Substitutions in a minibinder against a PPOX class F420-dependent enzyme

The target is a PPOX class F420-dependent enzyme from Mycolicibacterium bacteremicum, or possibly one domain of it.

Target sequence: MALTFADVAKADYVLLTTFTKDGRPKPTAVWAVPEGDRLLVLTQASAWKVKRIRNTPRVTVAVCDRRGNPKSEAVDAVAAILDQDALRRTYEGIGRRYGLFGKVFNLFSKLRGGMKNNLALELRAAG

Starting binder sequence: DDFDDDDNDDITFIIRLLLFVARNPPAKDSKRKKELRSKLKELARKAHDNPKDALSILKQMLDVLDENVKYFSDGAKKFFEEIKFAFELAKNQ

A model of the two together, with the target as the first chain:
Amino acid sequence: MALTFADVAKADYVLLTTFTKDGRPKPTAVWAVPEGDRLLVLTQASAWKVKRIRNTPRVTVAVCDRRGNPKSEAVDAVAAILDQDALRRTYEGIGRRYGLFGKVFNLFSKLRGGMKNNLALELRAAG
Amino acid sequence: DDFDDDDNDDITFIIRLLLFVARNPPAKDSKRKKELRSKLKELARKAHDNPKDALSILKQMLDVLDENVKYFSDGAKKFFEEIKFAFELAKNQ
Repeated sequence: MALTFADVAKADYVLLTTFTKDGRPKPTAVWAVPEGDRLLVLTQASAWKVKRIRNTPRVTVAVCDRRGNPKSEAVDAVAAILDQDALRRTYEGIGRRYGLFGKVFNLFSKLRGGMKNNLALELRAAG
Repeated sequence: DDFDDDDNDDITFIIRLLLFVARNPPAKDSKRKKELRSKLKELARKAHDNPKDALSILKQMLDVLDENVKYFSDGAKKFFEEIKFAFELAKNQ
């Protein structure tokens, strides 16, 4: 039975797969924050997944375990890069959703890239 | 932009978690426990005093704890593993 984007959005770990220009998949396990019909994902601005999304905004999402092993089929989605207000909301959402260790994640993320060097991604179901 | 006051509070928060792990005496050897805590407290002071170097120093604190993880109780070990996982996820995400 195929999962929907909404089904994947409920999972604790989402396998976000971005694609190179020549179509090779690059999967990354992420923590994500549901917000309405979309997922918010914190990432570093310099990350290769951001560069791939700028070139090819179509991505896939799947349920995965904490090591990134897929637990579902991939579902088509579209990614977009959001502004700094969305980044702030994403930090807050991670803290609420993942508790103490979400706050630890947020701290390490801020220290690695700072507010200037991190981005929020939006993931939505492909139409 | 630059670090703000909330970033310094966040650094203090993670330092307290790492020192909490070190307070759980996983080994009977009080000298080892004292040496571990002293080393971590030195690193914590450096991180607090040098916020721009905090990530590198926190990484050193993680390494020090990891070198001693076999002496931790099962609960402290699990707690420490979750801190390490959050670090790795932030690094890769």

Every structure described here is computed, and every gain, loss or lack of change in binding is an estimate rather than a measurement.

What happens when the starting binder receives D1G, I11K and F13Y?

Prediction: Computed binding goes down. In the binder's first helix, I11 rests against target L111, whereas K11 only grazes target L107. Y13 keeps the contacts of F13 with target L100 and K103, and position 1 has no lasting contact either way. The likeliest cost is the exchange of a hydrophobic contact for a charged side chain at 11.

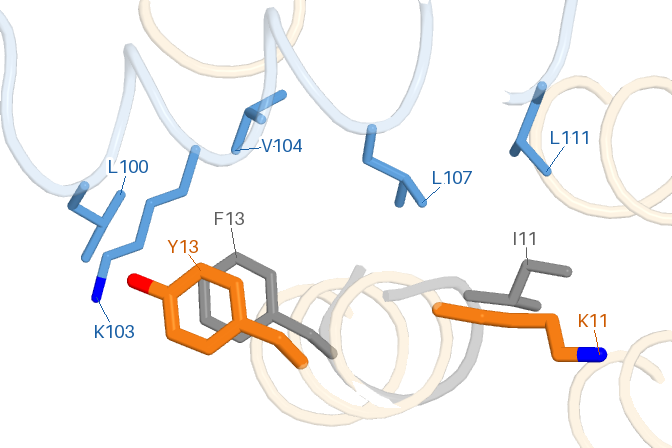
F13Y and I11K near target L100, K103, L107 and L111, with old side chains in gray, new ones in orange and target residues in blue. Only one of the repeated predictions is pictured each time, with dashes for its possible hydrogen bonds; a bond that most other predictions lack is treated as absent in the text.

How does the starting binder respond to F79M, E82K and A86K?

Prediction: The mutant scores far below it and cannot be placed reliably on the target. All three positions lie in binder helix 4. Originally F79 meets target L100 and F101, E82 forms a salt bridge with target R66, and A86 sits against target V104 and F105. Lysine at 82 could repel the arginine, while lysine at 86 would bring a long, charged chain into a hydrophobic patch.

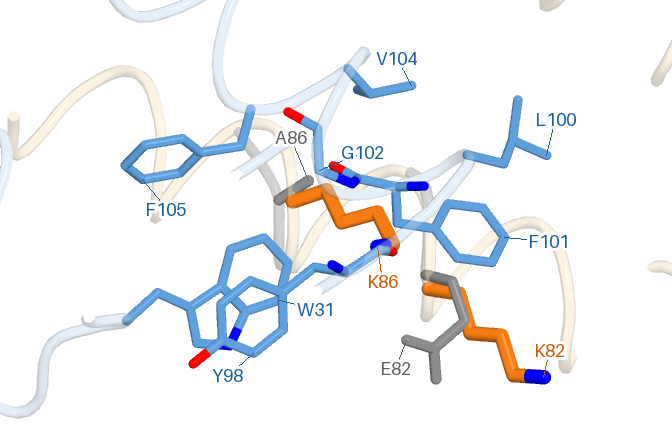
A86K and E82K, laid onto the earlier design's pose, near target W31, L100, F101, V104 and F105.

What if A86K is paired with Q93N?

Prediction: This is strongly disfavored by the calculation, again with no dependable binding arrangement. Q93, the binder's last residue, normally hydrogen bonds to the backbone of target W31 and L42 and touches target V30, V41 and F105. The shorter asparagine may not reach as far. A86K is common to this mutant and the previous one, which casts suspicion on it without isolating it.

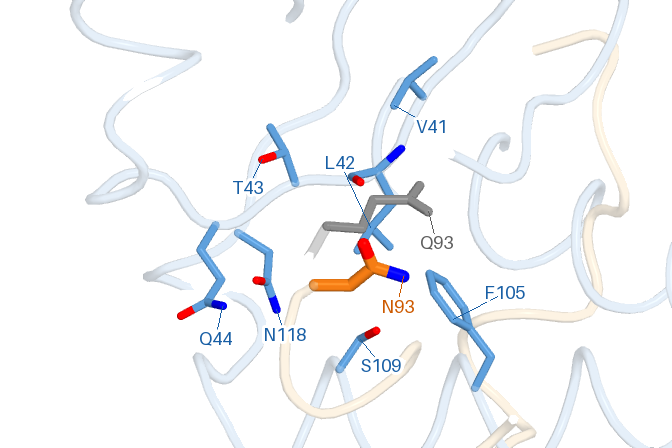
Q93N, laid onto the earlier design's pose, near target V41, L42, T43, Q44 and F105.

What is the effect of L17V, L58I and L89V?

Prediction: Predicted affinity is much lower. Binder L17 lies against target L100, which V17 hardly reaches. In helix 3, L58 contacts target F108, but I58 merely brushes target L107. V89 still meets target W31 and F105, while binder F13 loses target K103. The new side chains remain hydrophobic, so shape may be the issue: they branch close to the backbone, reach less far and suit helices less well than leucine.

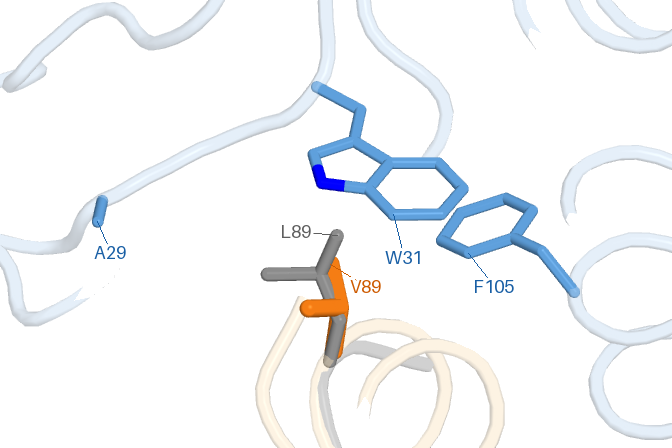
L89V beside target A29, W31 and F105.

How does the binder fare with L89F and A90E?

Prediction: Computed binding goes up, and this mutant becomes the running best. L89 touches target W31 and F105, and F89 keeps these while spreading onto target Y13, A29 and V30. A90 meets only target F105, whereas E90 also reaches target F108 and S109, forms a salt bridge with target R112 and hydrogen bonds through its backbone to target Q44.

A larger ring on an aromatic patch and an acid beside an arginine are both plausible reasons for the gain. They appear to outweigh losses in binder helix 1, including the salt bridge from D10 to target K110 and the contact of L17 with target L100.

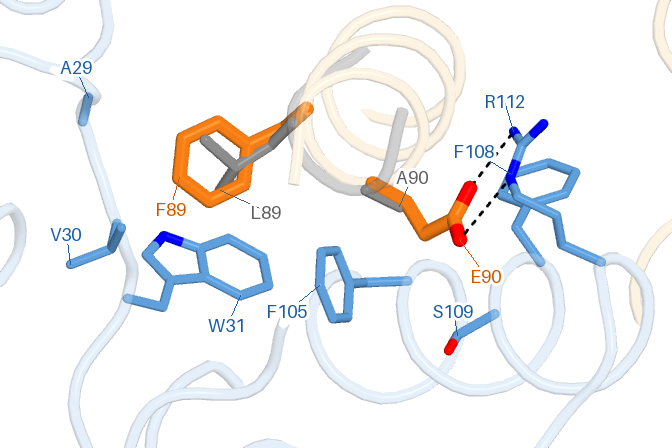
A90E and L89F among target A29, V30, W31, F105, F108, S109 and R112.

With F89 and E90 in place, what do L55K, K91Q and Q93M do?

Prediction: They are predicted to be highly deleterious. L55, in binder helix 3, lies against target F108, L111 and R112. K55 holds on to target L111 but brings a positive charge close to target R112. Q91 keeps the backbone hydrogen bond from K91 to target Q44 and loses the contact with R112. M93 touches target V30 and F105, but the hydrogen bonds of Q93 to target A29, T43, Q44 and K49 disappear. Repulsion and lost hydrogen bonding may both contribute.

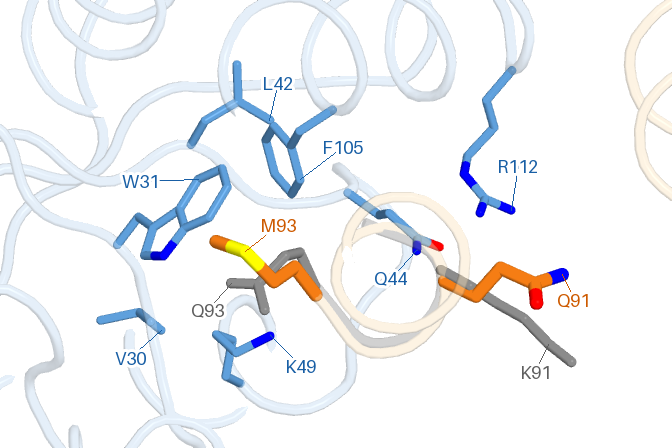
Q93M and K91Q near target V30, Q44, K49, F105 and R112.

Where do L58F, F79Y and E82V leave the design?

Prediction: The mutant scores about level with the running best and is not carried forward. F58 adds target L111 to the contact L58 makes with target F108. Y79 retains target L100 but loses F101. V82 gives up the salt bridge to target R66 and lies against target L100 and F101. That bridge therefore seems dispensable, at least when new hydrophobic contacts may be compensating.

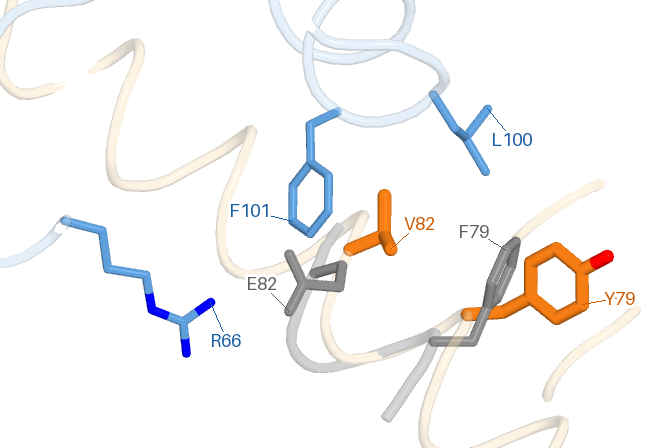
E82V and F79Y with target R66, L100 and F101.

What follows from D10M, F79W and F89L?

Prediction: Computed binding drops steeply, and the model finds no trustworthy placement for the binder. In the running best, D10 touches target L107, F79 touches target L100 and F101, and F89 covers the patch around target W31. Leucine at 89 was compatible with a bound arrangement in the starting design, so that reversal alone is an unlikely explanation. The bulk of tryptophan at 79 may add to the problem.

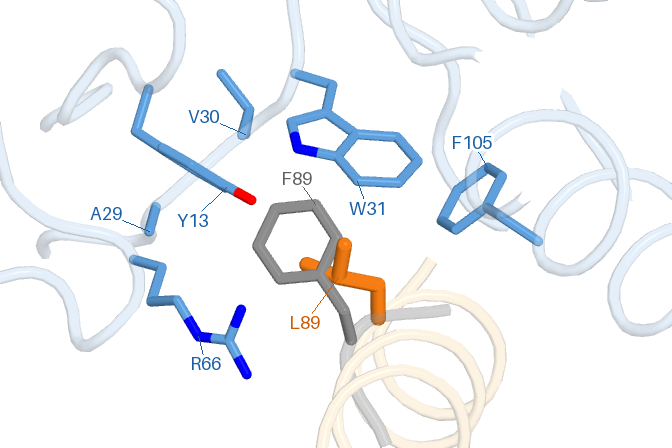
F89L, laid onto the earlier design's pose, near target Y13, A29, V30, W31 and F105.

What does the calculation make of F3L, F87Y and E90D?

Prediction: The combination is favored, and all three substitutions enter the running best. Neither F3 nor L3 holds a steady contact in this comparison, and Y87 meets target F108 just as F87 does. D90 keeps the salt bridge to target R112, the backbone hydrogen bond to target Q44 and the contacts with target F105, F108 and S109, though it no longer lies along R112. The shorter acid may fit more neatly, but the contacts do not clearly explain the gain.

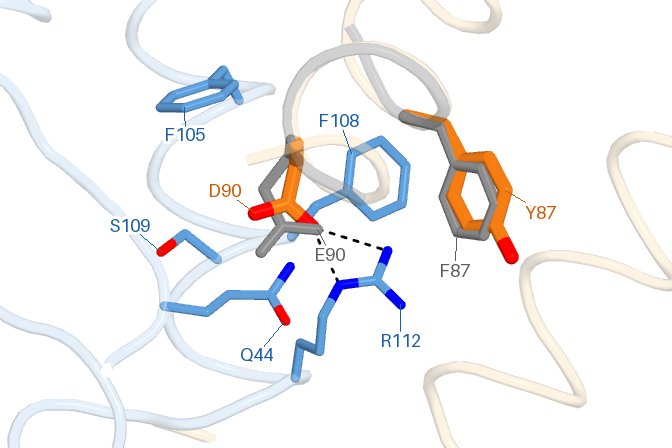
E90D and F87Y with target Q44, F105, F108, S109 and R112.

How do L55E and F79Y compare with this running best?

Prediction: The mutant scores far below it. E55 remains beside target L111 and R112, but loses the contact L55 makes with target F108 and forms no salt bridge. Binder I83 also loses F108. Y79 meets target L100 and F101 as F79 does, and it appeared earlier in a neutral mutant, so L55E is the likelier cause. Mutants with either charge at 55 do poorly, suggesting that the position needs a hydrophobic side chain.

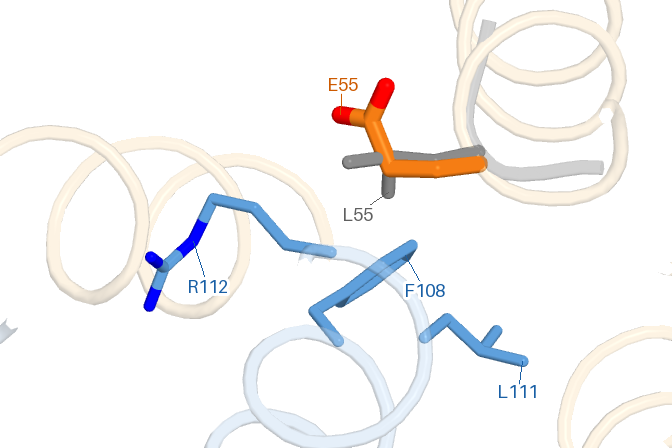
L55E beside target F108, L111 and R112.

What about L3F, F20Y and F79Y?

Prediction: Their combined effect is predicted to be neutral, and the running best stays. Binder positions 3 and 20 have no lasting target contact before or after, and Y79 preserves the contacts with target L100 and F101. The added hydroxyl at 79 seems tolerated, which strengthens the case against L55E. Restoring F3 without a clear cost also hints that F3L contributed little to the earlier gain.

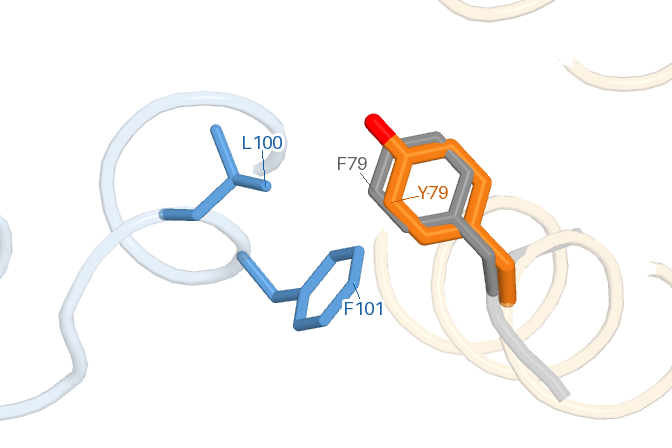
F79Y beside target L100 and F101.

What is the result of L17Y with A86T?

Prediction: Predicted affinity is lower. Binder L17 only skims target V104, and Y17 has no steady contact at all. T86 meets target V104 and F105 as alanine does, but places a branched, polar group against them. Helix 1 also shifts its contacts: D7 gains a salt bridge with target K110, while F13 loses target L107 and I14 loses target F108. Either substitution could be disturbing the hydrophobic fit.

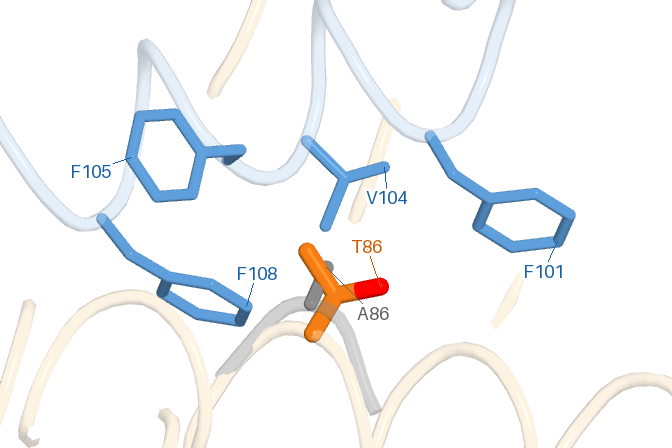
A86T among target F101, V104, F105 and F108.

How do D10I, F79W and A86F affect the design?

Prediction: Computed binding goes down sharply. I10 adds target K103 and V104 to the contact D10 makes with target L107, and F86 adds target F101 and F108 to those of alanine. However, W79 loses the hold of F79 on target L100 and F101, binder I11 leaves target L111, and binder F13 and I14 leave target L107. The larger side chains may push neighbors out of position, so extra contacts at one site need not improve the whole interface.

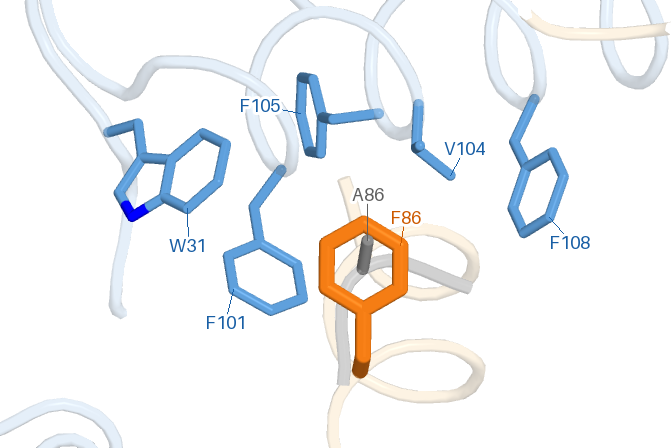
A86F among target W31, F101, V104, F105 and F108.

What happens with F89L and N92F?

Prediction: The pair is disfavored by the calculation. L89 keeps target W31 and F105 but gives up Y13, A29 and V30, and binder Q93 loses its hydrogen bond to the backbone of target A29. N92 only grazes target T28 and K49. F92 hydrogen bonds to K49 through its backbone, with no steady contact for its ring. The result fits a preference for phenylalanine at 89, though N92F may share the responsibility.

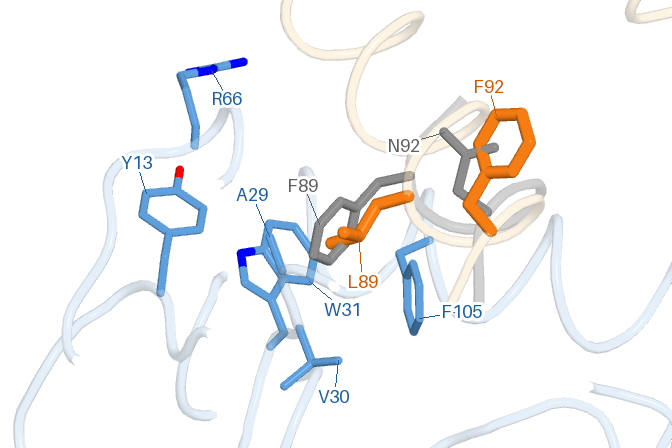
F89L and N92F with target Y13, A29, V30, W31 and F105.

What do D10G and I14L do in helix 1?

Prediction: Computed binding is essentially unchanged, and neither is kept. G10 retains only a faint touch on target L107, against which D10 rests. L14 keeps the contacts of I14 with target L107 and F108 and adds V104, while binder L58 loses F108. The side chain at 10 appears to matter little here, and either hydrophobic isomer seems to serve at 14.

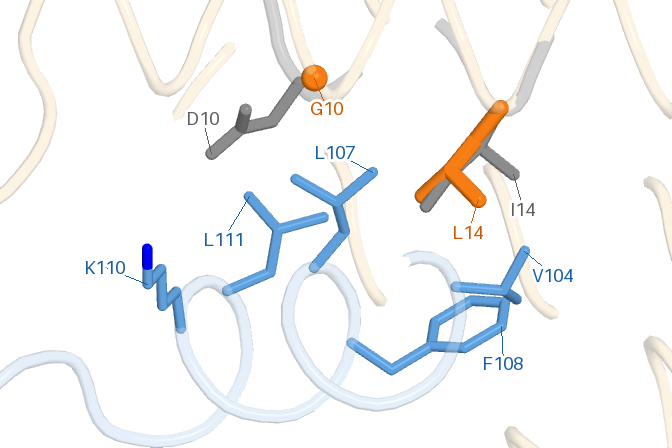
I14L and D10G near target V104, L107, F108, K110 and L111.

What comes of E82L, D90L and Q93W?

Prediction: The mutant scores far below the running best, with no credible model of the complex. Leucines cannot form the salt bridges from binder E82 to target R66 and from D90 to target R112. Tryptophan is much bulkier than Q93, which hydrogen bonds to target A29, T43 and K49. Since E82V was tolerated in another mutant, the substitutions at 90 and 93 are the stronger suspects.

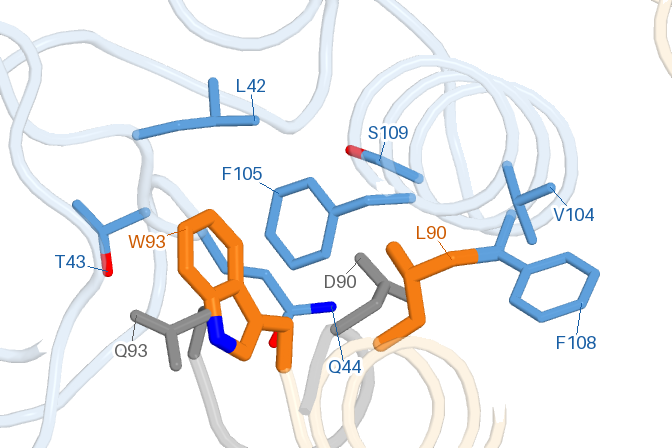
Q93W and D90L, laid onto the earlier design's pose, near target L42, T43, Q44, F105, F108 and S109.

The best design overall carries F3L, F87Y, L89F and A90D relative to the start. Its predicted affinity is much higher than that of the starting binder, and its interface is modelled with confidence.

Final binder sequence: DDLDDDDNDDITFIIRLLLFVARNPPAKDSKRKKELRSKLKELARKAHDNPKDALSILKQMLDVLDENVKYFSDGAKKFFEEIKFAYEFDKNQ

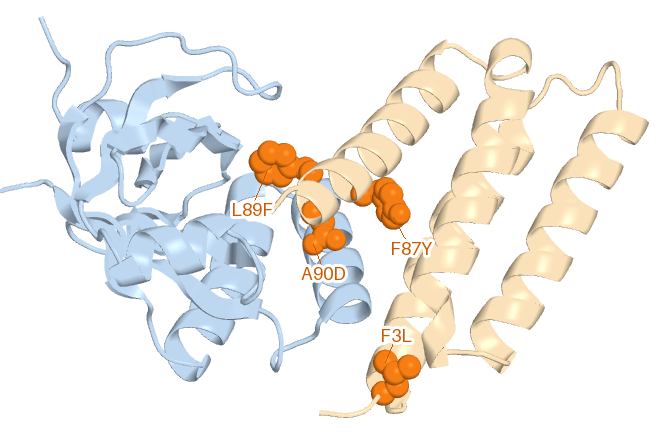
The final complex, with the target in pale blue, the binder in pale orange and side chains that differ from the start as orange spheres.

What does this target want from a binder?

The predictions favor hydrophobic coverage of the target helix running from L100 to R112. Binder I11, F13 and I14 in helix 1, L55 and L58 in helix 3, and F79, I83, A86 and Y87 in helix 4 provide it. Phenylalanine or tyrosine suits 79, and small alanine is the best-supported choice at 86. Near the binder's end, the calculations favor phenylalanine at 89 against target Y13, A29, V30, W31 and F105, an acid at 90 paired with target R112, and glutamine at 93 for hydrogen bonding to the target backbone. Binder positions 3, 10 and 20 appear less demanding, as does the salt bridge from 82 to target R66.

The disfavored mutants suggest avoiding charge at binder positions 11, 55 and 86, tryptophan at 79, larger side chains at 86, smaller ones at 89 and replacement of Q93. Every substitution was tested alongside others, so these preferences are inferences from combinations.